The binder covered a largely nonpolar surface of the target, a CheY-like chemotaxis protein/DNA-binding XRE family transcriptional regulator, where a helix runs beside a strand near the C-terminal helix and tail. Every structure and binding outcome described here was computed rather than measured.

Target sequence: MLSAAELVARIRVATGDTQEGLARRLGVSYPTINSWERGRSEPHQSRRRELAEFAASLGITEELKVLVIDDDPVTAELVRAAATDVDASVVVDSALDGWEGLIKCGSMHPQVIFLDVMMPGIDGLEVARRLPQVDGLGDVQIIFVTASQSLDVLARTAEAGNAVILKPLELDALATVMSRALRGEQVA

Starting design, a 65-residue minibinder: GFEEDRELLRRPGRRLKRGTLPKYDDAVDRILRAADEATTDEALAQAFRAYFRLANEAEPDPNAQ

Backbone model:
Amino acid sequence: MLSAAELVARIRVATGDTQEGLARRLGVSYPTINSWERGRSEPHQSRRRELAEFAASLGITEELKVLVIDDDPVTAELVRAAATDVDASVVVDSALDGWEGLIKCGSMHPQVIFLDVMMPGIDGLEVARRLPQVDGLGDVQIIFVTASQSLDVLARTAEAGNAVILKPLELDALATVMSRALRGEQVA
Amino acid sequence: GFEEDRELLRRPGRRLKRGTLPKYDDAVDRILRAADEATTDEALAQAFRAYFRLANEAEPDPNAQ
Repeated sequence: MLSAAELVARIRVATGDTQEGLARRLGVSYPTINSWERGRSEPHQSRRRELAEFAASLGITEELKVLVIDDDPVTAELVRAAATDVDASVVVDSALDGWEGLIKCGSMHPQVIFLDVMMPGIDGLEVARRLPQVDGLGDVQIIFVTASQSLDVLARTAEAGNAVILKPLELDALATVMSRALRGEQVA
Repeated sequence: GFEEDRELLRRPGRRLKRGTLPKYDDAVDRILRAADEATTDEALAQAFRAYFRLANEAEPDPNAQ
């Protein structure tokens, strides 16, 4: 995933815009464009996605990275199948436990994580609590996945405030939630 | 506890709260009433399940400003 600085620089090369011209085109302030290009700030994920979409319209493309953390490998197979309906640039990787998942977050820097709640060892709620400590991750969208029927698990998962998908997973529901999360839209 | 869990569905900032996506207000009202009327863990869990399903199915208004 390109930084905002890299995206802005490539966009300005492609369009010939000054920072001020690009700010006007994108509907943001000049200081905001300057701050992004200088690496002083990063846009929130939704704004970053808008920037990437504009870049894509100019032929500047990047991968949209999705990570699945679930001890059942079928989850990743379903997410990958759903991704073909979302965007050709979506790349899906997977981890079969929470520790492997945390490591991949640090190397892959996904925009979206599908995170199983009930896993042996470190569970999904604990993984989510540790994610802010991962260097370079930025604003990641976590979507919880759960088969659990107990009130306690449902309530604790809801308390986190993220989107929640109930197993069994259906491809159209996965594609809808994935697409919203990649656009930076709140899905819960 | 049970009462605290019941109140989670009314928490500010949720996308599917009443008025946020008006097309879904009736479904949201039914879920919240089911939560208010729940007296067992199973009944309240059903309200959470209904909320999650509705939230995943709801589309943002394409004309939202």

The binder's first and third helices faced the target. Substitutions, always in the binder, were made on the running best, initially the starting design.

## Variant 1

In F2Y+R11H+R49K+R53D, the original F2 had packed against target L151, R11 had grazed E159, and R53 had rested on L166. R49 had lain across L154 and L166 and hydrogen-bonded to the Q149 backbone. The combination was predicted to be highly detrimental to binding. No reliable pose emerged, so the cause could not be traced.

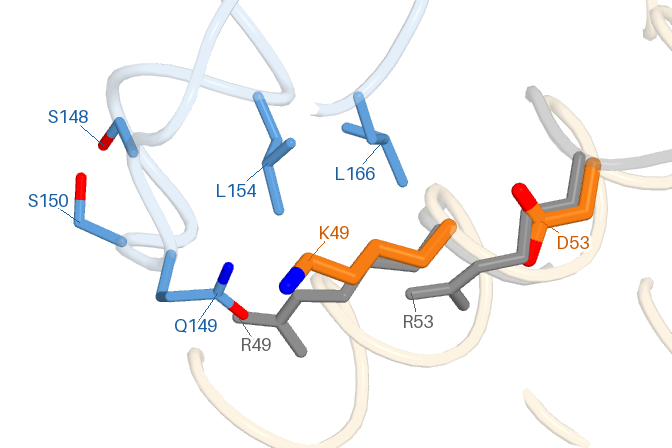
R49K and R53D (old side chains gray, new orange) overlaid on the earlier pose near target Q149, L154 and L166 (blue). Throughout, dashed lines are the polar contacts of just the one model drawn; only those that persist from model to model count as bonds in the text.

## Variant 2

D5A+R49M+E57T replaced D5, which touched target A155 and formed a salt bridge with R156, along with R49 and E57, which brushed R180. Modelled association was favored over the running best, and all three were carried forward. M49 packed on Q149, L154 and L166, A5 grazed L151 and A155, and T57 made no lasting contact. Binder R15 gained packing on R180 and V187. Methionine plausibly suited the leucines by offering reach without charge, though its contribution was not isolated.

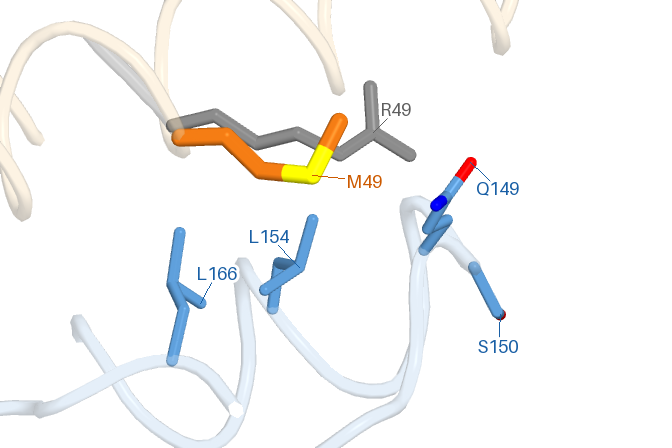
R49M beside target Q149, L154 and L166.

## Variant 3

D41E+R53A+T57L altered D41 on target L151, R53 on L166, and the noncontacting T57. Predicted binding fell sharply. E41 still met L151, but A53 and L57 held no contact, and the binder's G13 and R15 lost interactions with Q186 and R180, respectively. Uncovering L166 may have contributed.

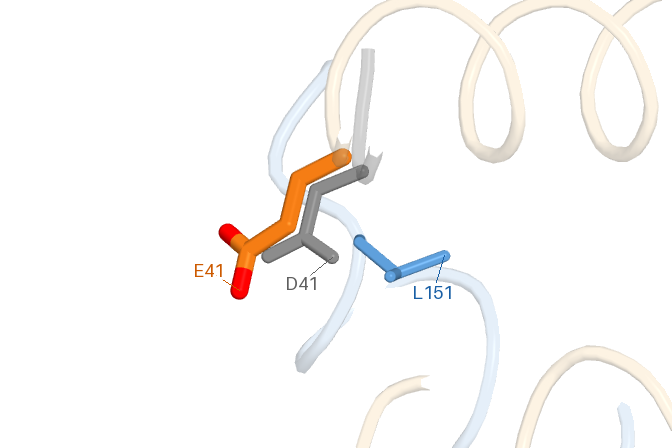
D41E beside target L151.

## Variant 4

L8F+R11L+E59Y replaced L8, packed on target A155 and E159; R11, now salt-bridged to E159; and E59, which skimmed T176 and R180. Computed binding strength was far below the running best. The variant could not be placed reliably. A bulky ring at position 8 and loss of the charge pair were both possible causes.

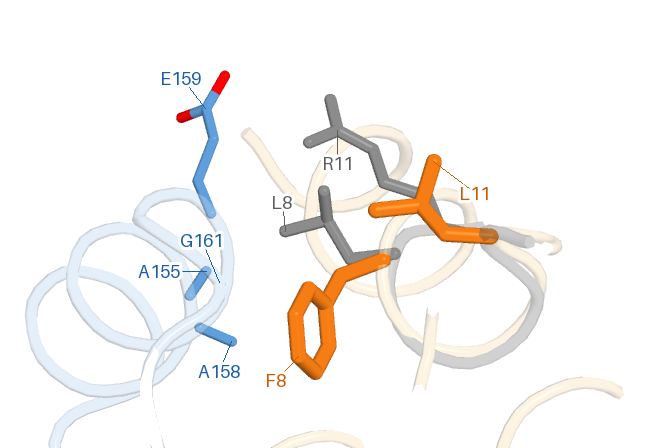
L8F and R11L overlaid on the earlier pose near target A155, A158 and E159.

## Variant 5

L8R+G19K changed the same leucine and a glycine without steady target contact. The pair was predicted to benefit binding and joined the running best. R8 preserved packing on A155 and E159 and added a salt bridge to E159, while K19 made no persistent contact. The charge pair may have outweighed the loss of hydrogen bonds from binder G13 to Q186 and from binder R14 to A158.

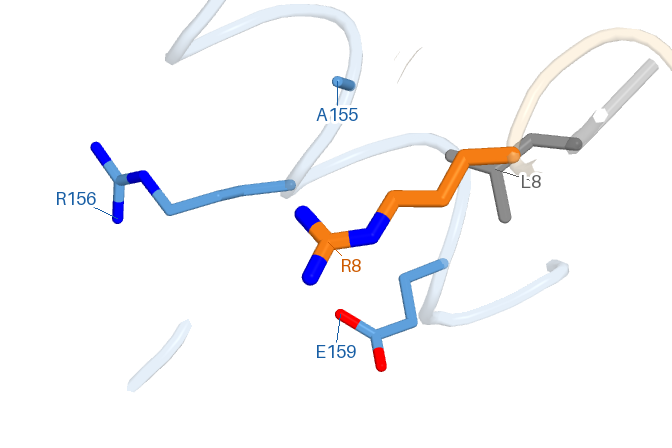
L8R beside target A155, R156 and E159.

## Variant 6

Before R15Q+A45R+F48G+R53H, R15 had rested on target A188, A45 on L151 and R53 on L166, while F48 had spanned L151, L154, A155 and A158. Predicted association was strongly disfavored. No dependable complex formed. Removing the ring probably left a cavity, and arginine may have crowded L151.

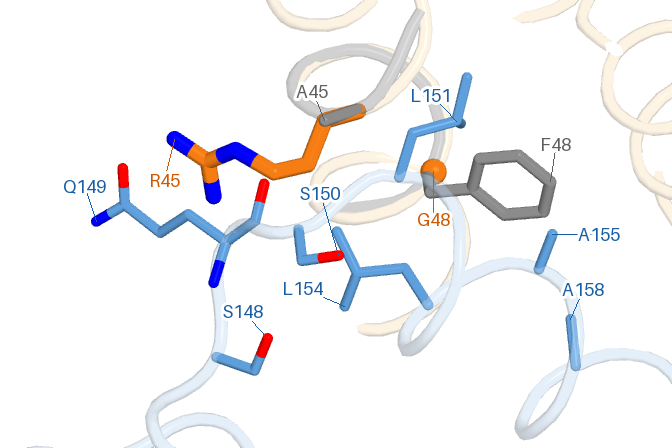
A45R and F48G overlaid on the earlier pose near target L151, L154, A155 and A158.

## Variant 7

R15K+Y51L+F52G+A58L changed R15 and Y51, both near target A188, the latter only just touching. It also replaced F52, packed on L154, A158 and V164, and A58, whose backbone hydrogen-bonded to R180. Modelled binding dropped steeply. The pose was unresolved, but losing the ring between the target's helix and strand was a plausible cause.

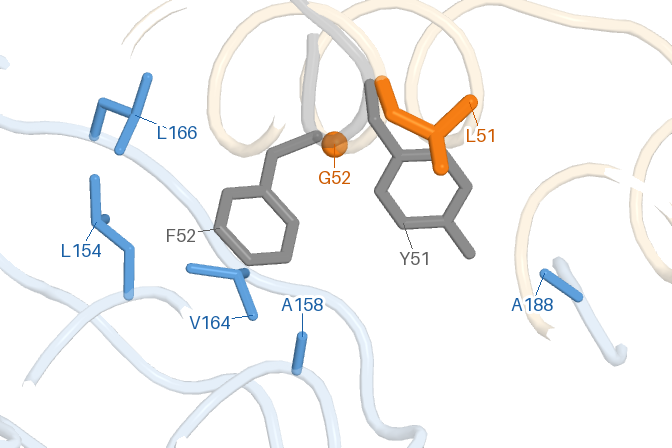
F52G and Y51L overlaid on the earlier pose near target L154, A158, V164 and A188.

## Variant 8

R8Q+L44I+Q46M replaced R8, with its packing and salt bridge; L44, on target L151; and Q46, which grazed Q149. Binding was computed to be much weaker than for the running best. No trustworthy pose was found. Glutamine offers neither arginine's charge nor leucine's nonpolar tip, though isoleucine's different shape at position 44 could also have mattered.

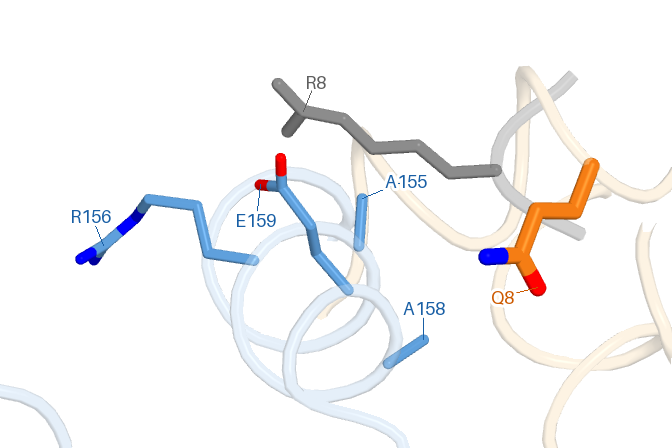
R8Q overlaid on the earlier pose near target A155 and E159.

## Variant 9

R8L+P12L+G13L+D25S changed R8, still on target A155 and E159, and three residues lacking steady contacts. The set was predicted to help binding and was carried forward. L8 packed on A155, L12 brushed A158, and L13 and S25 stayed off the target. Binder Y51 gained packing on A188, and F52 on L166. The salt bridge was thus dispensable here. Replacing proline and glycine with helix-favoring leucines may have steadied the first helix.

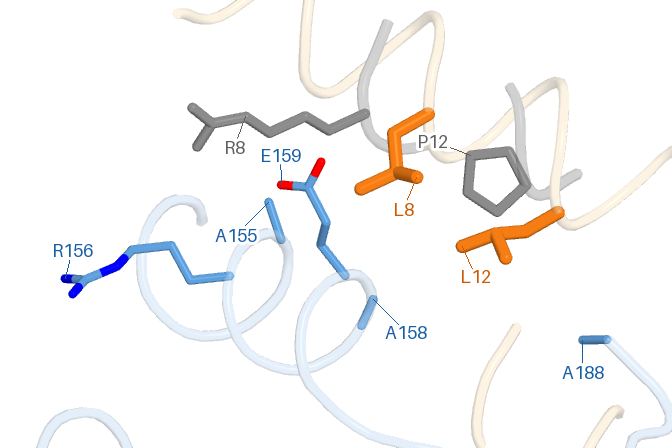
R8L and P12L near target A155, A158 and E159.

## Variant 10

L8T+M49Y+R53M+T57V replaced L8 on target A155, M49 on Q149, L154 and L166, R53 on L166, and T57, now grazing R180. Modelled association was disfavored relative to the running best. T8 met A155 and E159, Y49 kept only the leucines, M53 lost L166, and the V57 backbone bonded to R180. Binder R11 paired with E159 and T20 reached V187, but A45 lost L151, F48 lost A158 and Y51 lost A188. The added contacts apparently did not repay the looser nonpolar packing.

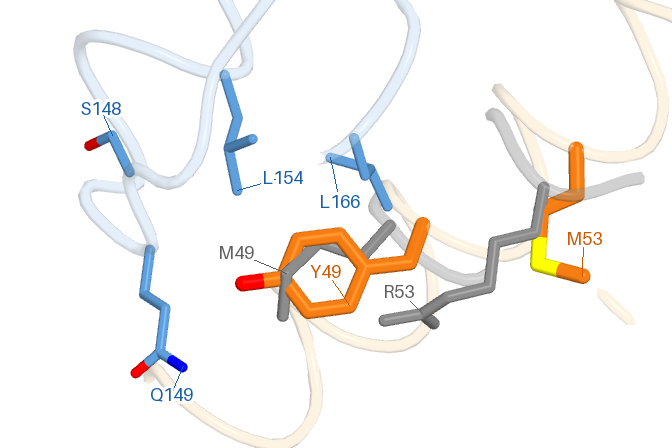
M49Y and R53M near target Q149, L154 and L166.

## Variant 11

R15K+F52K changed R15, on target A188, and F52, which covered L154, A158, V164 and L166. Predicted binding went down greatly. K15 made no steady contact. K52 packed on L154 and V164 and hydrogen-bonded to T157 and the L154 backbone, but missed A158 and L166. Binder F2, Y51 and R53 also lost packing. Hydrogen bonds were probably poor compensation for placing a charge in this nonpolar site, although R15K may have shared the blame.

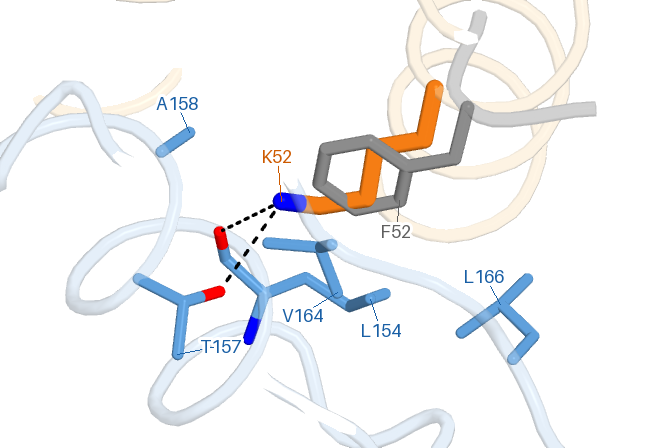
F52K among target L154, T157, A158, V164 and L166.

## Variant 12

L16V+N56L replaced L16, which skimmed target V187, and N56, which packed on V177 and hydrogen-bonded to the V164 backbone. Computed binding strength was about level, so the running best stood. V16 lost contact, while L56 packed on I165 and V177 and bonded to R180 through its backbone. Binder A55 and A58 lost their bonds to R180, and Y51 left A188. New packing seemed to offset the losses.

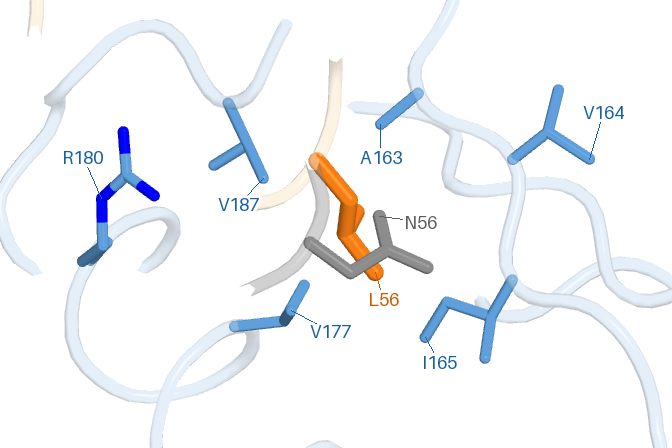
N56L near target V164, I165, V177 and R180.

## Variant 13

S25D+T57S changed the noncontacting S25 and T57, which lightly touched target R180. The pair was predicted to be roughly neutral and was not kept. D25 remained off the target, and the S57 backbone hydrogen-bonded to R180. Restoring aspartate at no evident cost suggested that D25S had contributed little earlier.

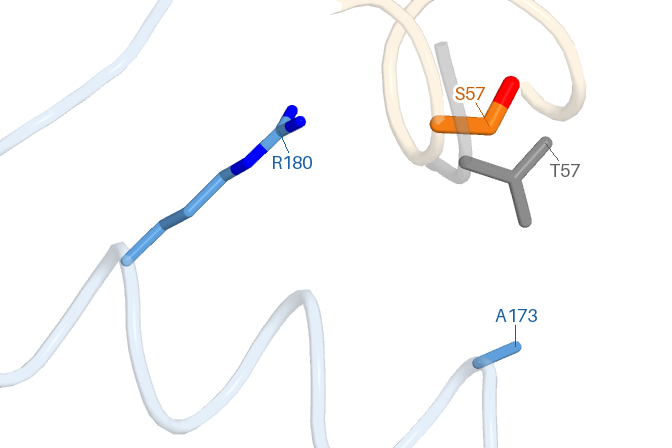
T57S near target A173 and R180.

## Variant 14

L8F+L44N+T57V+E59H altered L8 on target A155, L44 on L151, and T57 and E59, both grazing R180. Modelled association was heavily disfavored. F8 packed on A158 and E159 instead, N44 still met L151, and V57 and H59 only brushed R180. Binder F2 lost L151 and F48 lost A158. The larger ring may have displaced its neighbors, and polar asparagine was probably a poor partner for L151.

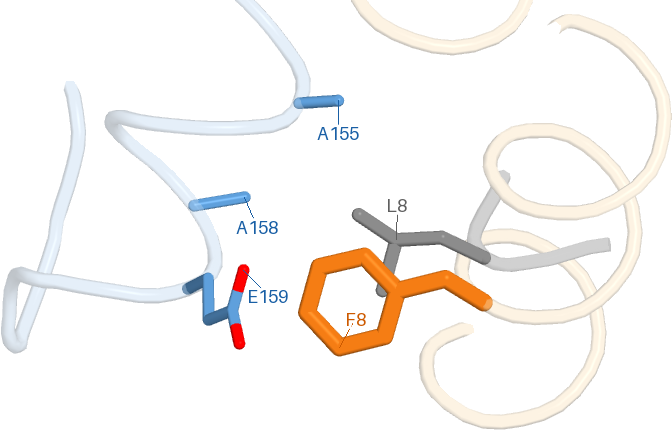
L8F near target A155, A158 and E159.

## Variant 15

L8I+F48W changed L8, on target A155, and F48, across L151, L154, A155 and A158. Predicted binding declined. I8 shifted to E159, and W48 kept its predecessor's partners except L151. Binder A5 and A45 also lost L151, and M49 lost L154. Tryptophan may have wedged the surfaces apart, though isoleucine's effect was not separated.

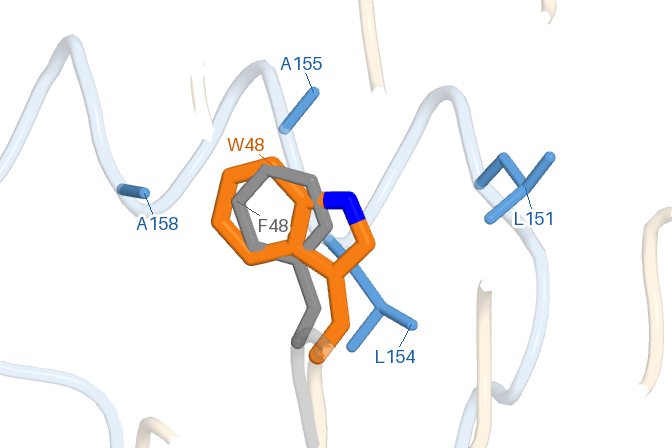
F48W against target L151, L154, A155 and A158.

## Variant 16

L16F+F48K replaced L16, at the edge of target V187, and F48 on its nonpolar patch. Expected binding strength was far lower than for the running best. No convincing pose remained. Lysine probably fitted badly among the leucines and alanines, but L16F could have contributed.

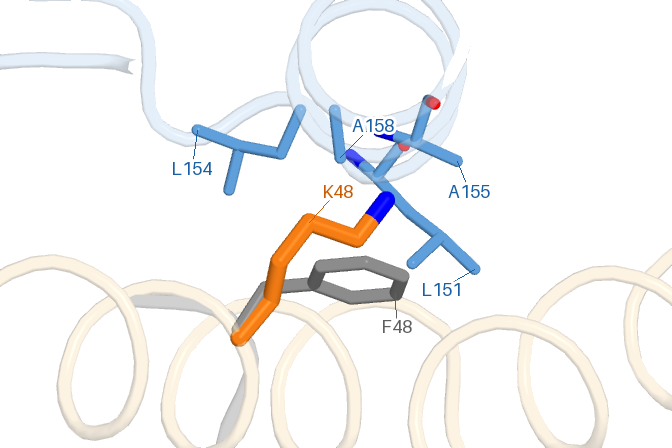
F48K overlaid on the earlier pose near target L151, L154, A155 and A158.

## The resulting design

Variant 9 was the overall best, with a confidently modelled interface and predicted binding far better than at the start. It differed from the starting design by D5A+P12L+G13L+G19K+D25S+R49M+E57T, position 8 having returned to leucine.

Final sequence: GFEEARELLRRLLRRLKRKTLPKYSDAVDRILRAADEATTDEALAQAFMAYFRLANTAEPDPNAQ

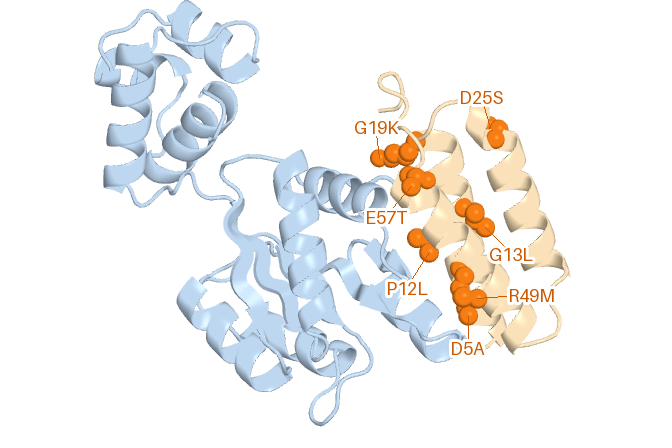
The final complex, with the target pale blue, the binder pale orange and side chains that differ from the start as orange spheres.

## What the target wants

Substitutions always came in groups, so preferences at single positions are inferences. The predictions favored a closely fitted nonpolar center, with binder F48 over target L151, L154, A155 and A158, and F52 over L154, A158, V164 and L166. Variants with glycine or lysine at either position fared much worse, and the one with tryptophan at 48 also lost ground.

Around those rings, the models favored M49 across target Q149, L154 and L166, and R53 on L166. Every variant replacing R53 did worse. Target L151 was best enclosed by binder F2, A5, D41, L44, A45 and F48. Position 8 accommodated leucine on A155 or arginine paired with E159, whereas phenylalanine, glutamine, threonine and isoleucine appeared only in poorer variants.

At the edge, binder R15 and Y51 rested on target A188 and K19 on V187, while the A55 and A58 backbones bonded to R180. Position 56 accepted asparagine or leucine against V177, and 57 threonine or serine. Overall, the predictions favored preserving the nonpolar fit, with helix-forming residues at 12 and 13, and avoiding cavities, extra bulk or buried charge at the center.